# Redesigning an antibody Fv against POP5

The target was ribonuclease P/MRP protein subunit POP5 from Elapidae, possibly a single domain of it.

Target sequence: MVRFRNRYFLCEIISEDPRCRQFIEERIVHSAVKNAVARIHGDFGAACCSNAFSVKYLNAYTRVVLFCCRKDFYRLLWSSLPFITQLENRSQHCSCSFNTLHVGGKLSLTRVCILIGHRERVTRKRTKQISLWESDIIEQEEKNSKGHK

Starting Fv: VH: DVQLQESGPSLVKPSQTLSLTCSVTGDSISSGPWSWIRKFPGNRLEYMGYVDLIDYTYYNPSLKSRISITRDTSKNQYYLDLNSVTTEDTATYYCANLEKSYWGQGTLVTVSA VL: DIVLTQSPATLSVTPGNSVSLSCRASQSIGYDLHWYQQKSHESPRLLIKYATTLASGIPSRFSGSGSGTDFTLSINSVETEDFGMYFCQQSYTMPLTFGGGTKLEIK

All structures and outcomes described here came from prediction rather than measurement. Numbering runs sequentially along each chain. Binder residues are marked VH or VL, and unmarked residues belong to the target.

In the starting design, CDR-H2 lay across a strand and a helical surface of POP5. VH D52 hydrogen-bonded to Y57 and N59, and VH Y50 to N59. VH L53 rested on Y57, VH I54 on Y57, L109, V112 and C113, and VH Y56 on C113 and I116. VH P33, VH Y50, VL M94 and VL L96 surrounded the loop residue Y61.

Nearby, VL Y31 lay against P18 and R19, and VL Y50 against Q22. R21 formed a salt bridge with VL D32 and backbone hydrogen bonds with VL S91 and VL Y92. Each variant was made from, and compared with, the best design so far, called the incumbent.

## VL Y31T and VL Y50Q

With VL Y31T and VL Y50Q, predicted engagement was severely impaired. The tyrosines, in CDR-L1 and CDR-L2, had covered P18, R19 and Q22, and the variant had no reliable pose. Smaller polar side chains probably could not replace those broad surfaces, although neither change was tested alone.

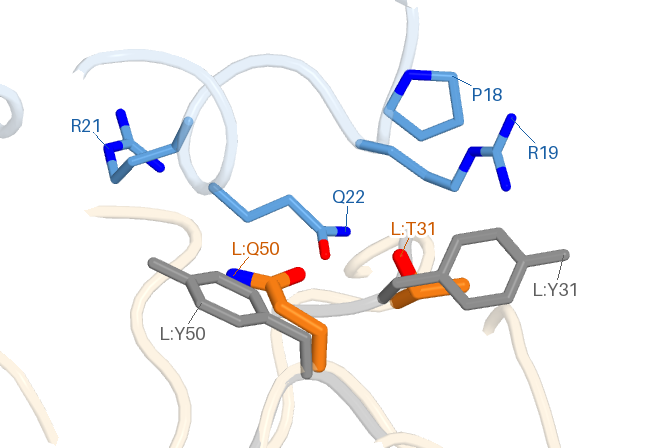
VL Y31T and VL Y50Q are overlaid on the earlier pose near P18, R19, R21 and Q22, with old side chains gray, new ones orange and target residues blue. The close-ups each come from a single predicted structure, whose polar contacts are dashed; the text goes by what most predictions agree on, which may be fewer bonds.

## VH I54M and VH Y58H

Predicted affinity fell for the VH I54M and VH Y58H variant. In a shifted pose, the methionine met R111, I114 and L115 instead of the isoleucine's patch, and VH Y56 left C113 and I116 for H118. VH position 58 made no lasting contact either way. The longer, flexible methionine may have fitted the original patch less well.

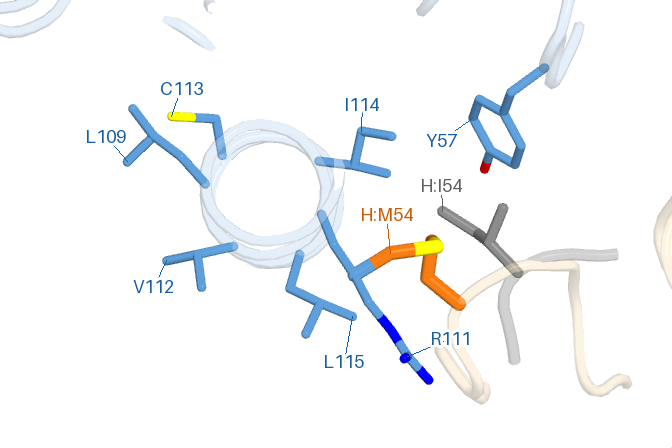
VH I54M is shown with Y57, L109 and R111 through L115.

## VH Y58L and VH L98V

VH Y58L with VH L98V was expected to weaken binding. The new CDR-H2 leucine reached V122, while the shorter CDR-H3 valine lost a marginal contact with Y61. As the pose shifted, VH P33 moved from Y61 to N59, and VH Y50 lost both residues. The new contacts apparently did not compensate.

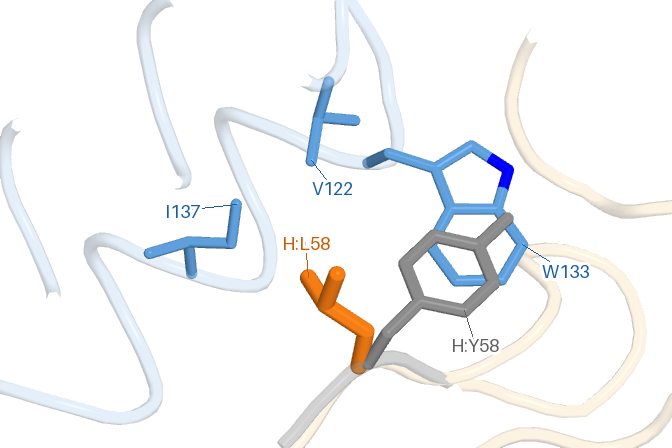
VH Y58L is shown near V122, W133 and I137, with the old binder overlaid on the new pose.

## VH D55R and VL Y31F

For VH D55R with VL Y31F, the prediction was little difference, and the incumbent stayed. VH position 55 only grazed C113 with either charge. Phenylalanine kept the packing on P18 and R19, suggesting that the ring mattered more than its hydroxyl. The pose shifted, and VH Y56 gained G117.

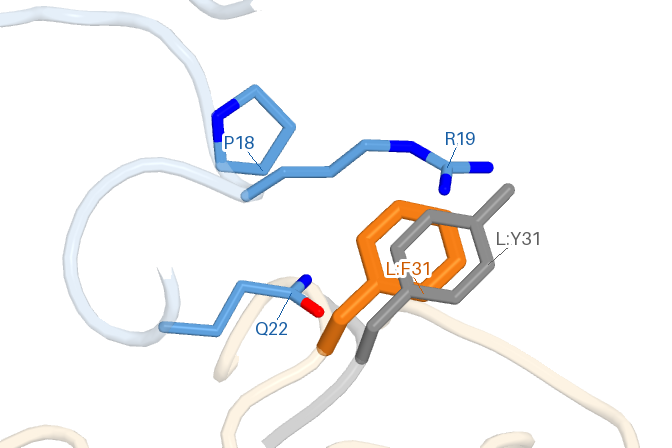
VL Y31F is shown with P18, R19 and Q22.

## VL G30Q and VL Y31K

Carrying VL G30Q and VL Y31K, the binder was predicted to bind far less readily. No dependable pose emerged. Lysine removed the ring and may have been repelled by R19, while glutamine added bulk where glycine had just brushed P18.

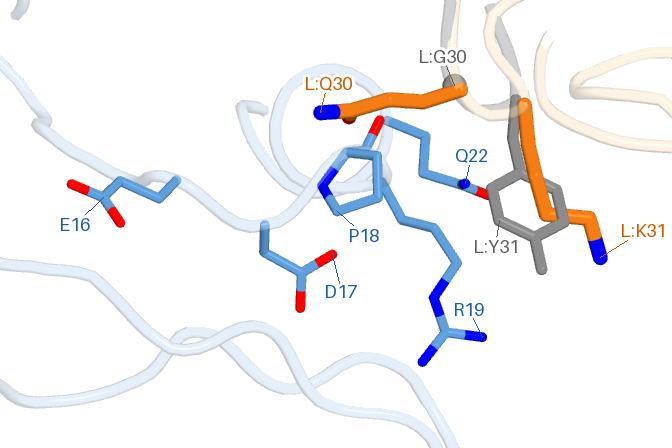
VL Y31K and VL G30Q are overlaid on the earlier pose beside E16 through R19 and Q22.

## VH S101G and VL I29V

With VH S101G and VL I29V, predicted engagement was enhanced, and this variant became the incumbent. Neither position, in CDR-H3 and CDR-L1 respectively, touched POP5 consistently before or after. The contacts therefore did not explain the gain.

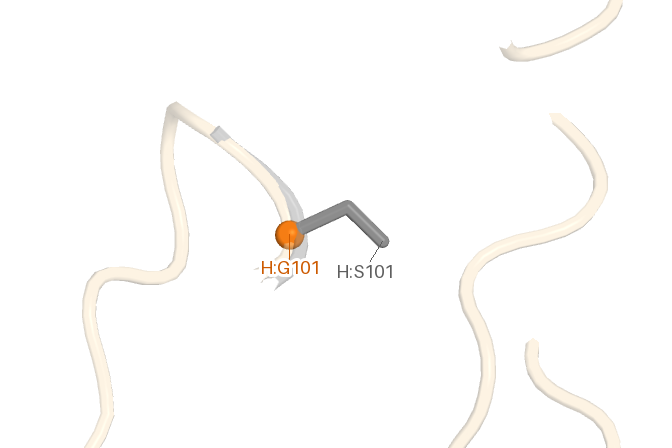
VH S101G is shown, with no target residue close enough to draw.

## VH E99G and VL L96F

Predicted affinity stayed about level for VH E99G with VL L96F, so neither was kept. Glycine, like glutamate, hardly met Y61, and phenylalanine lay against it as leucine had. Either hydrophobic side chain seemed acceptable there. VH Y56 lost the contact with T62 and hydrogen bond to E120 that it made in the incumbent.

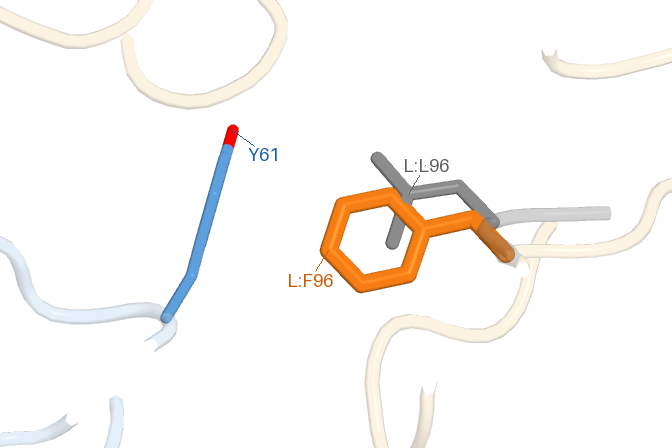
VL L96F is shown with Y61.

## VH L53I and VL D32W

VH L53I with VL D32W was expected to weaken binding sharply. The variant had no convincing pose. Isoleucine merely moved a branch in the side chain facing Y57, whereas tryptophan put a bulky, neutral ring in place of the salt bridge to R21. The latter was the likelier cause.

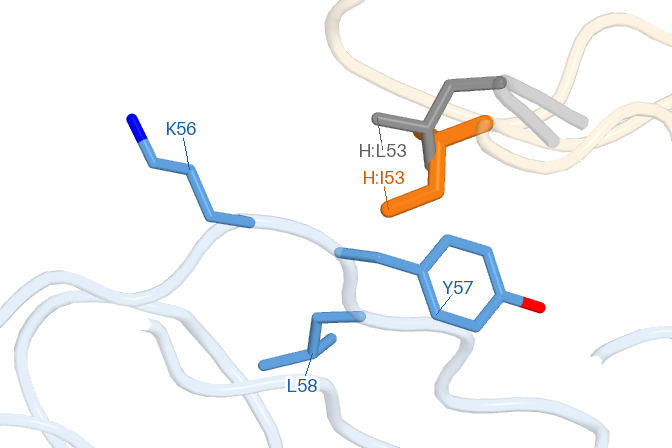
VH L53I is overlaid on the earlier pose near K56, Y57 and L58.

## VH D52S and VL Y50L

For VH D52S with VL Y50L, the predicted result was much worse. The aspartate had hydrogen-bonded to Y57 and N59, and the tyrosine had covered R21 and Q22. The Fv now sat differently, with serine against I40 and leucine lacking a regular partner. Weakening both chains' attachments probably cost the original pose.

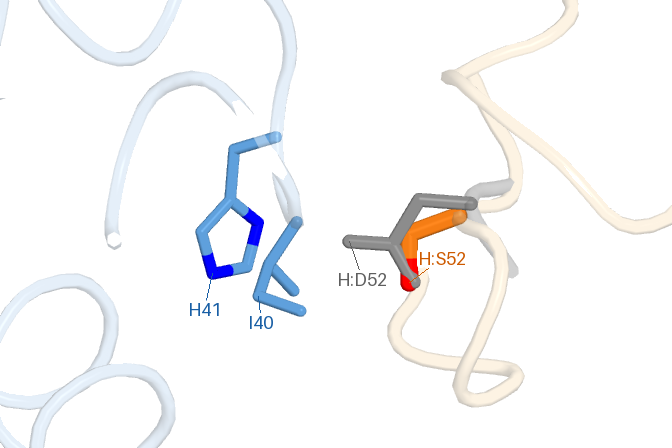
VH D52S is shown near I40 and H41, with the old binder overlaid on the new pose.

## VH L53Y and VH I54G

Given VH L53Y and VH I54G, the binder was predicted to bind less readily. Tyrosine kept Y57 and added L66, C113 and I116, but glycine gave up the isoleucine's packing and only skimmed C113. The pose shifted, giving VH S31 a backbone hydrogen bond with L58 while separating VH Y50 from N59 and Y61. The gains apparently did not cover the losses.

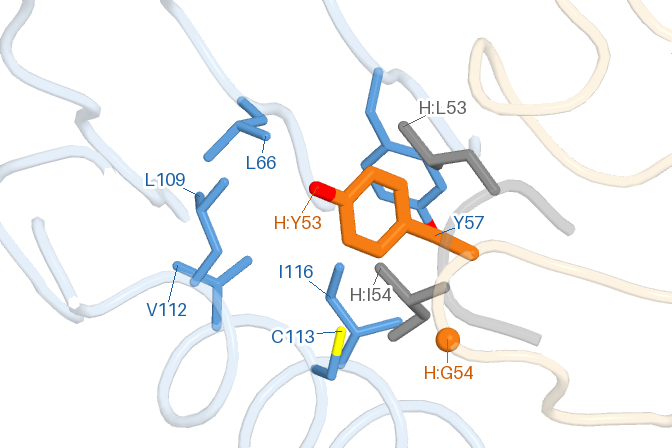
VH L53Y and VH I54G are shown with Y57, L66, L109, V112, C113 and I116, the old binder overlaid on the new pose.

## VL Y31I and VL S91N

With VL Y31I and VL S91N, predicted engagement was greatly impaired. Isoleucine still touched P18 and R19, while asparagine leaned on R21 without the former backbone hydrogen bond. VH E99 gained a salt bridge to R21, but VH Y56 lost T62, C113 and E120. Losing the ring or the backbone bond may have contributed, though the contacts did not fully explain so large a drop.

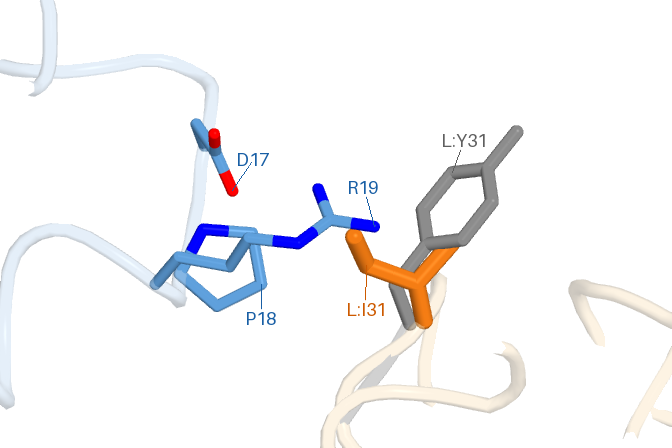
VL Y31I is shown near D17, P18 and R19, with the old binder overlaid on the new pose.

## VH Y50R and VH I54Y

Predicted affinity dropped steeply for VH Y50R with VH I54Y. No pose could be trusted. Arginine replaced the ring that had served both N59 and Y61, and tyrosine may have been too large for the isoleucine's place among Y57, L109 and V112.

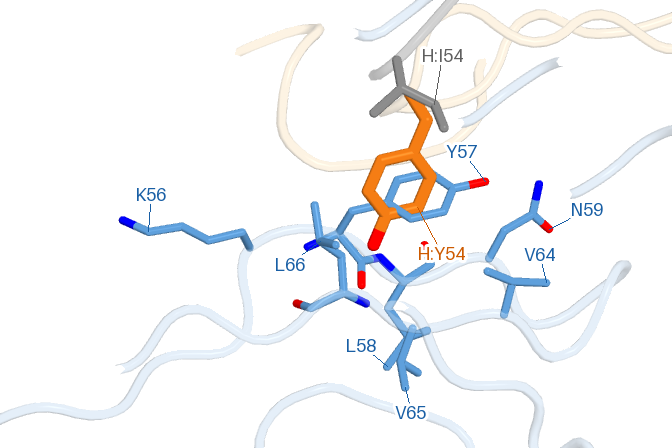
VH I54Y is overlaid on the earlier pose near K56 through N59 and V64 through L66.

## VL D32E and VL Y92D

VL D32E with VL Y92D was expected to weaken binding greatly. Both original residues had held R21, and the variant found no reliable pose. Glutamate's extra length may have misplaced the salt bridge, or aspartate may have disturbed the CDR-L3 backbone. Added negative charge alone did not appear to secure the arginine.

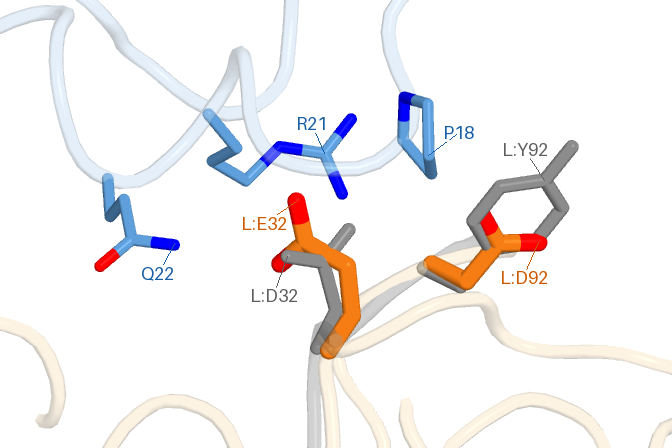
VL D32E and VL Y92D are overlaid on the earlier pose beside P18, R21 and Q22.

## VH E99Q and VL T93S

For VH E99Q with VL T93S, the prediction was an improvement, and both entered the incumbent. Glutamine settled against Y61, which glutamate had scarcely reached, perhaps because a neutral amide is easier to bury beside a ring. Serine lost a faint contact with R21, and VH Y56 released T62 and E120, suggesting those contacts were dispensable.

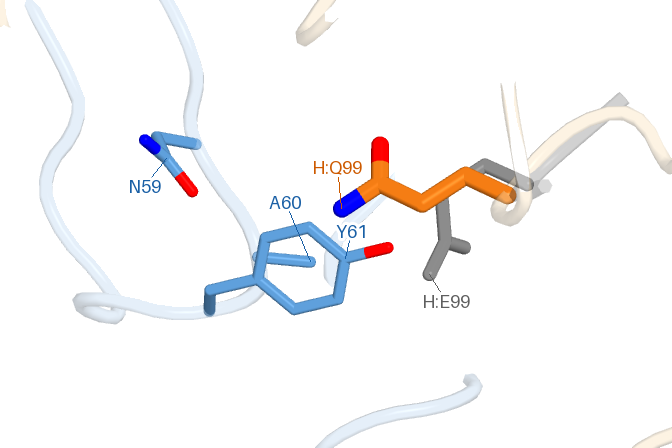
VH E99Q is shown with N59, A60 and Y61.

## VH L53G and VL S91L

Bearing VH L53G and VL S91L, the binder was predicted to bind more readily and became the incumbent. Glycine gave up most contact with Y57, leucine preserved the backbone hydrogen bond to R21, and VH Y56 gained G117. A more flexible CDR-H2 or a better-filled space near R21 might have helped, but the two effects could not be separated.

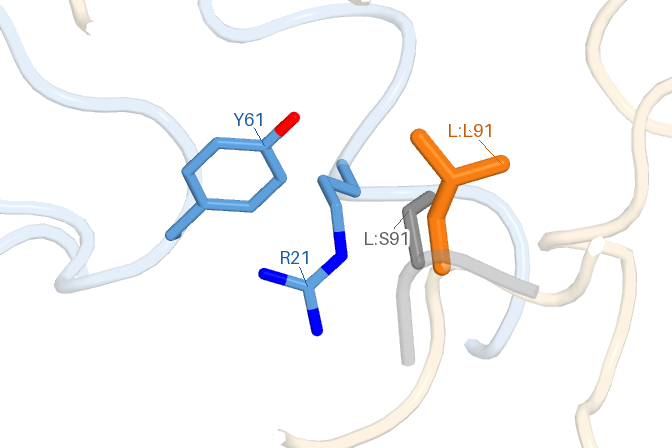
VL S91L is shown with R21 and Y61.

## VH G53E and VL Y31I

With VH G53E and VL Y31I, predicted engagement was badly impaired. The variant had no credible pose. Glutamate introduced bulk and charge near Y57, while isoleucine removed a tyrosine that now hydrogen-bonded to R19 as well as covering it and P18. Either could have been responsible.

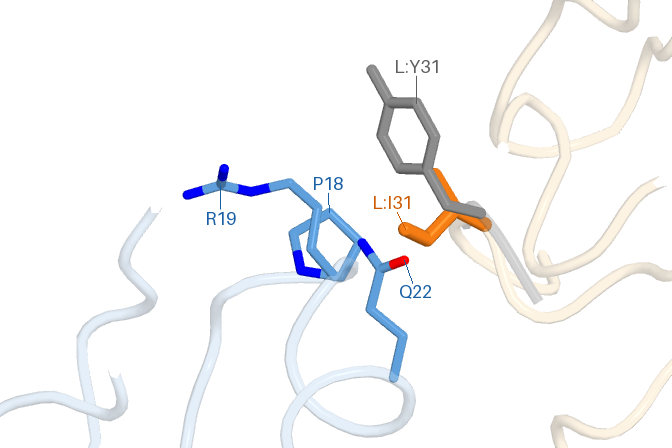
VL Y31I is shown with P18, R19 and Q22.

## The final design

The best design carried VH L53G, E99Q and S101G with VL I29V, S91L and T93S. It was predicted to bind far better than the starting Fv, through a confidently modelled interface.

Final Fv: VH: DVQLQESGPSLVKPSQTLSLTCSVTGDSISSGPWSWIRKFPGNRLEYMGYVDGIDYTYYNPSLKSRISITRDTSKNQYYLDLNSVTTEDTATYYCANLQKGYWGQGTLVTVSA VL: DIVLTQSPATLSVTPGNSVSLSCRASQSVGYDLHWYQQKSHESPRLLIKYATTLASGIPSRFSGSGSGTDFTLSINSVETEDFGMYFCQQLYSMPLTFGGGTKLEIK

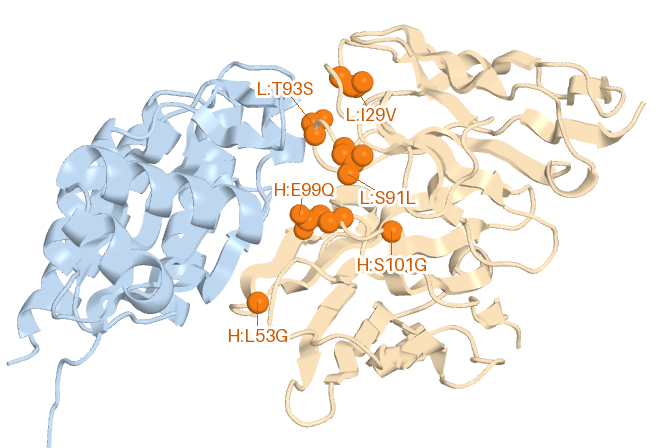
The final complex shows the target in pale blue, the binder in pale orange and side chains differing from the start as orange spheres.

## What POP5 wants from a binder

Because changes came in pairs, preferences at single positions remain inferences. On VL, the predictions favored an aromatic ring at position 31 over P18 and R19, and tyrosine at 50 against R21 and Q22. They favored holding R21 with aspartate at VL 32 and the backbone of VL 91 and 92.

On VH, they favored Y50 and D52 as hydrogen-bonding partners along the target strand, with the compact, branched I54 and aromatic Y56 against the helical surface. Y61 was best enclosed by uncharged side chains: VH P33, VH Y50, VL M94 and VL L96, with glutamine at VH 99.

The predictions argued against nonaromatic residues at VL 31, lengthening the side chain at VL 32, resizing VH 54, and trading the N59 and Y61 contacts for new ones. Predicted gains came from peripheral positions and from side chains whose backbone made the bond, with the central contacts left intact.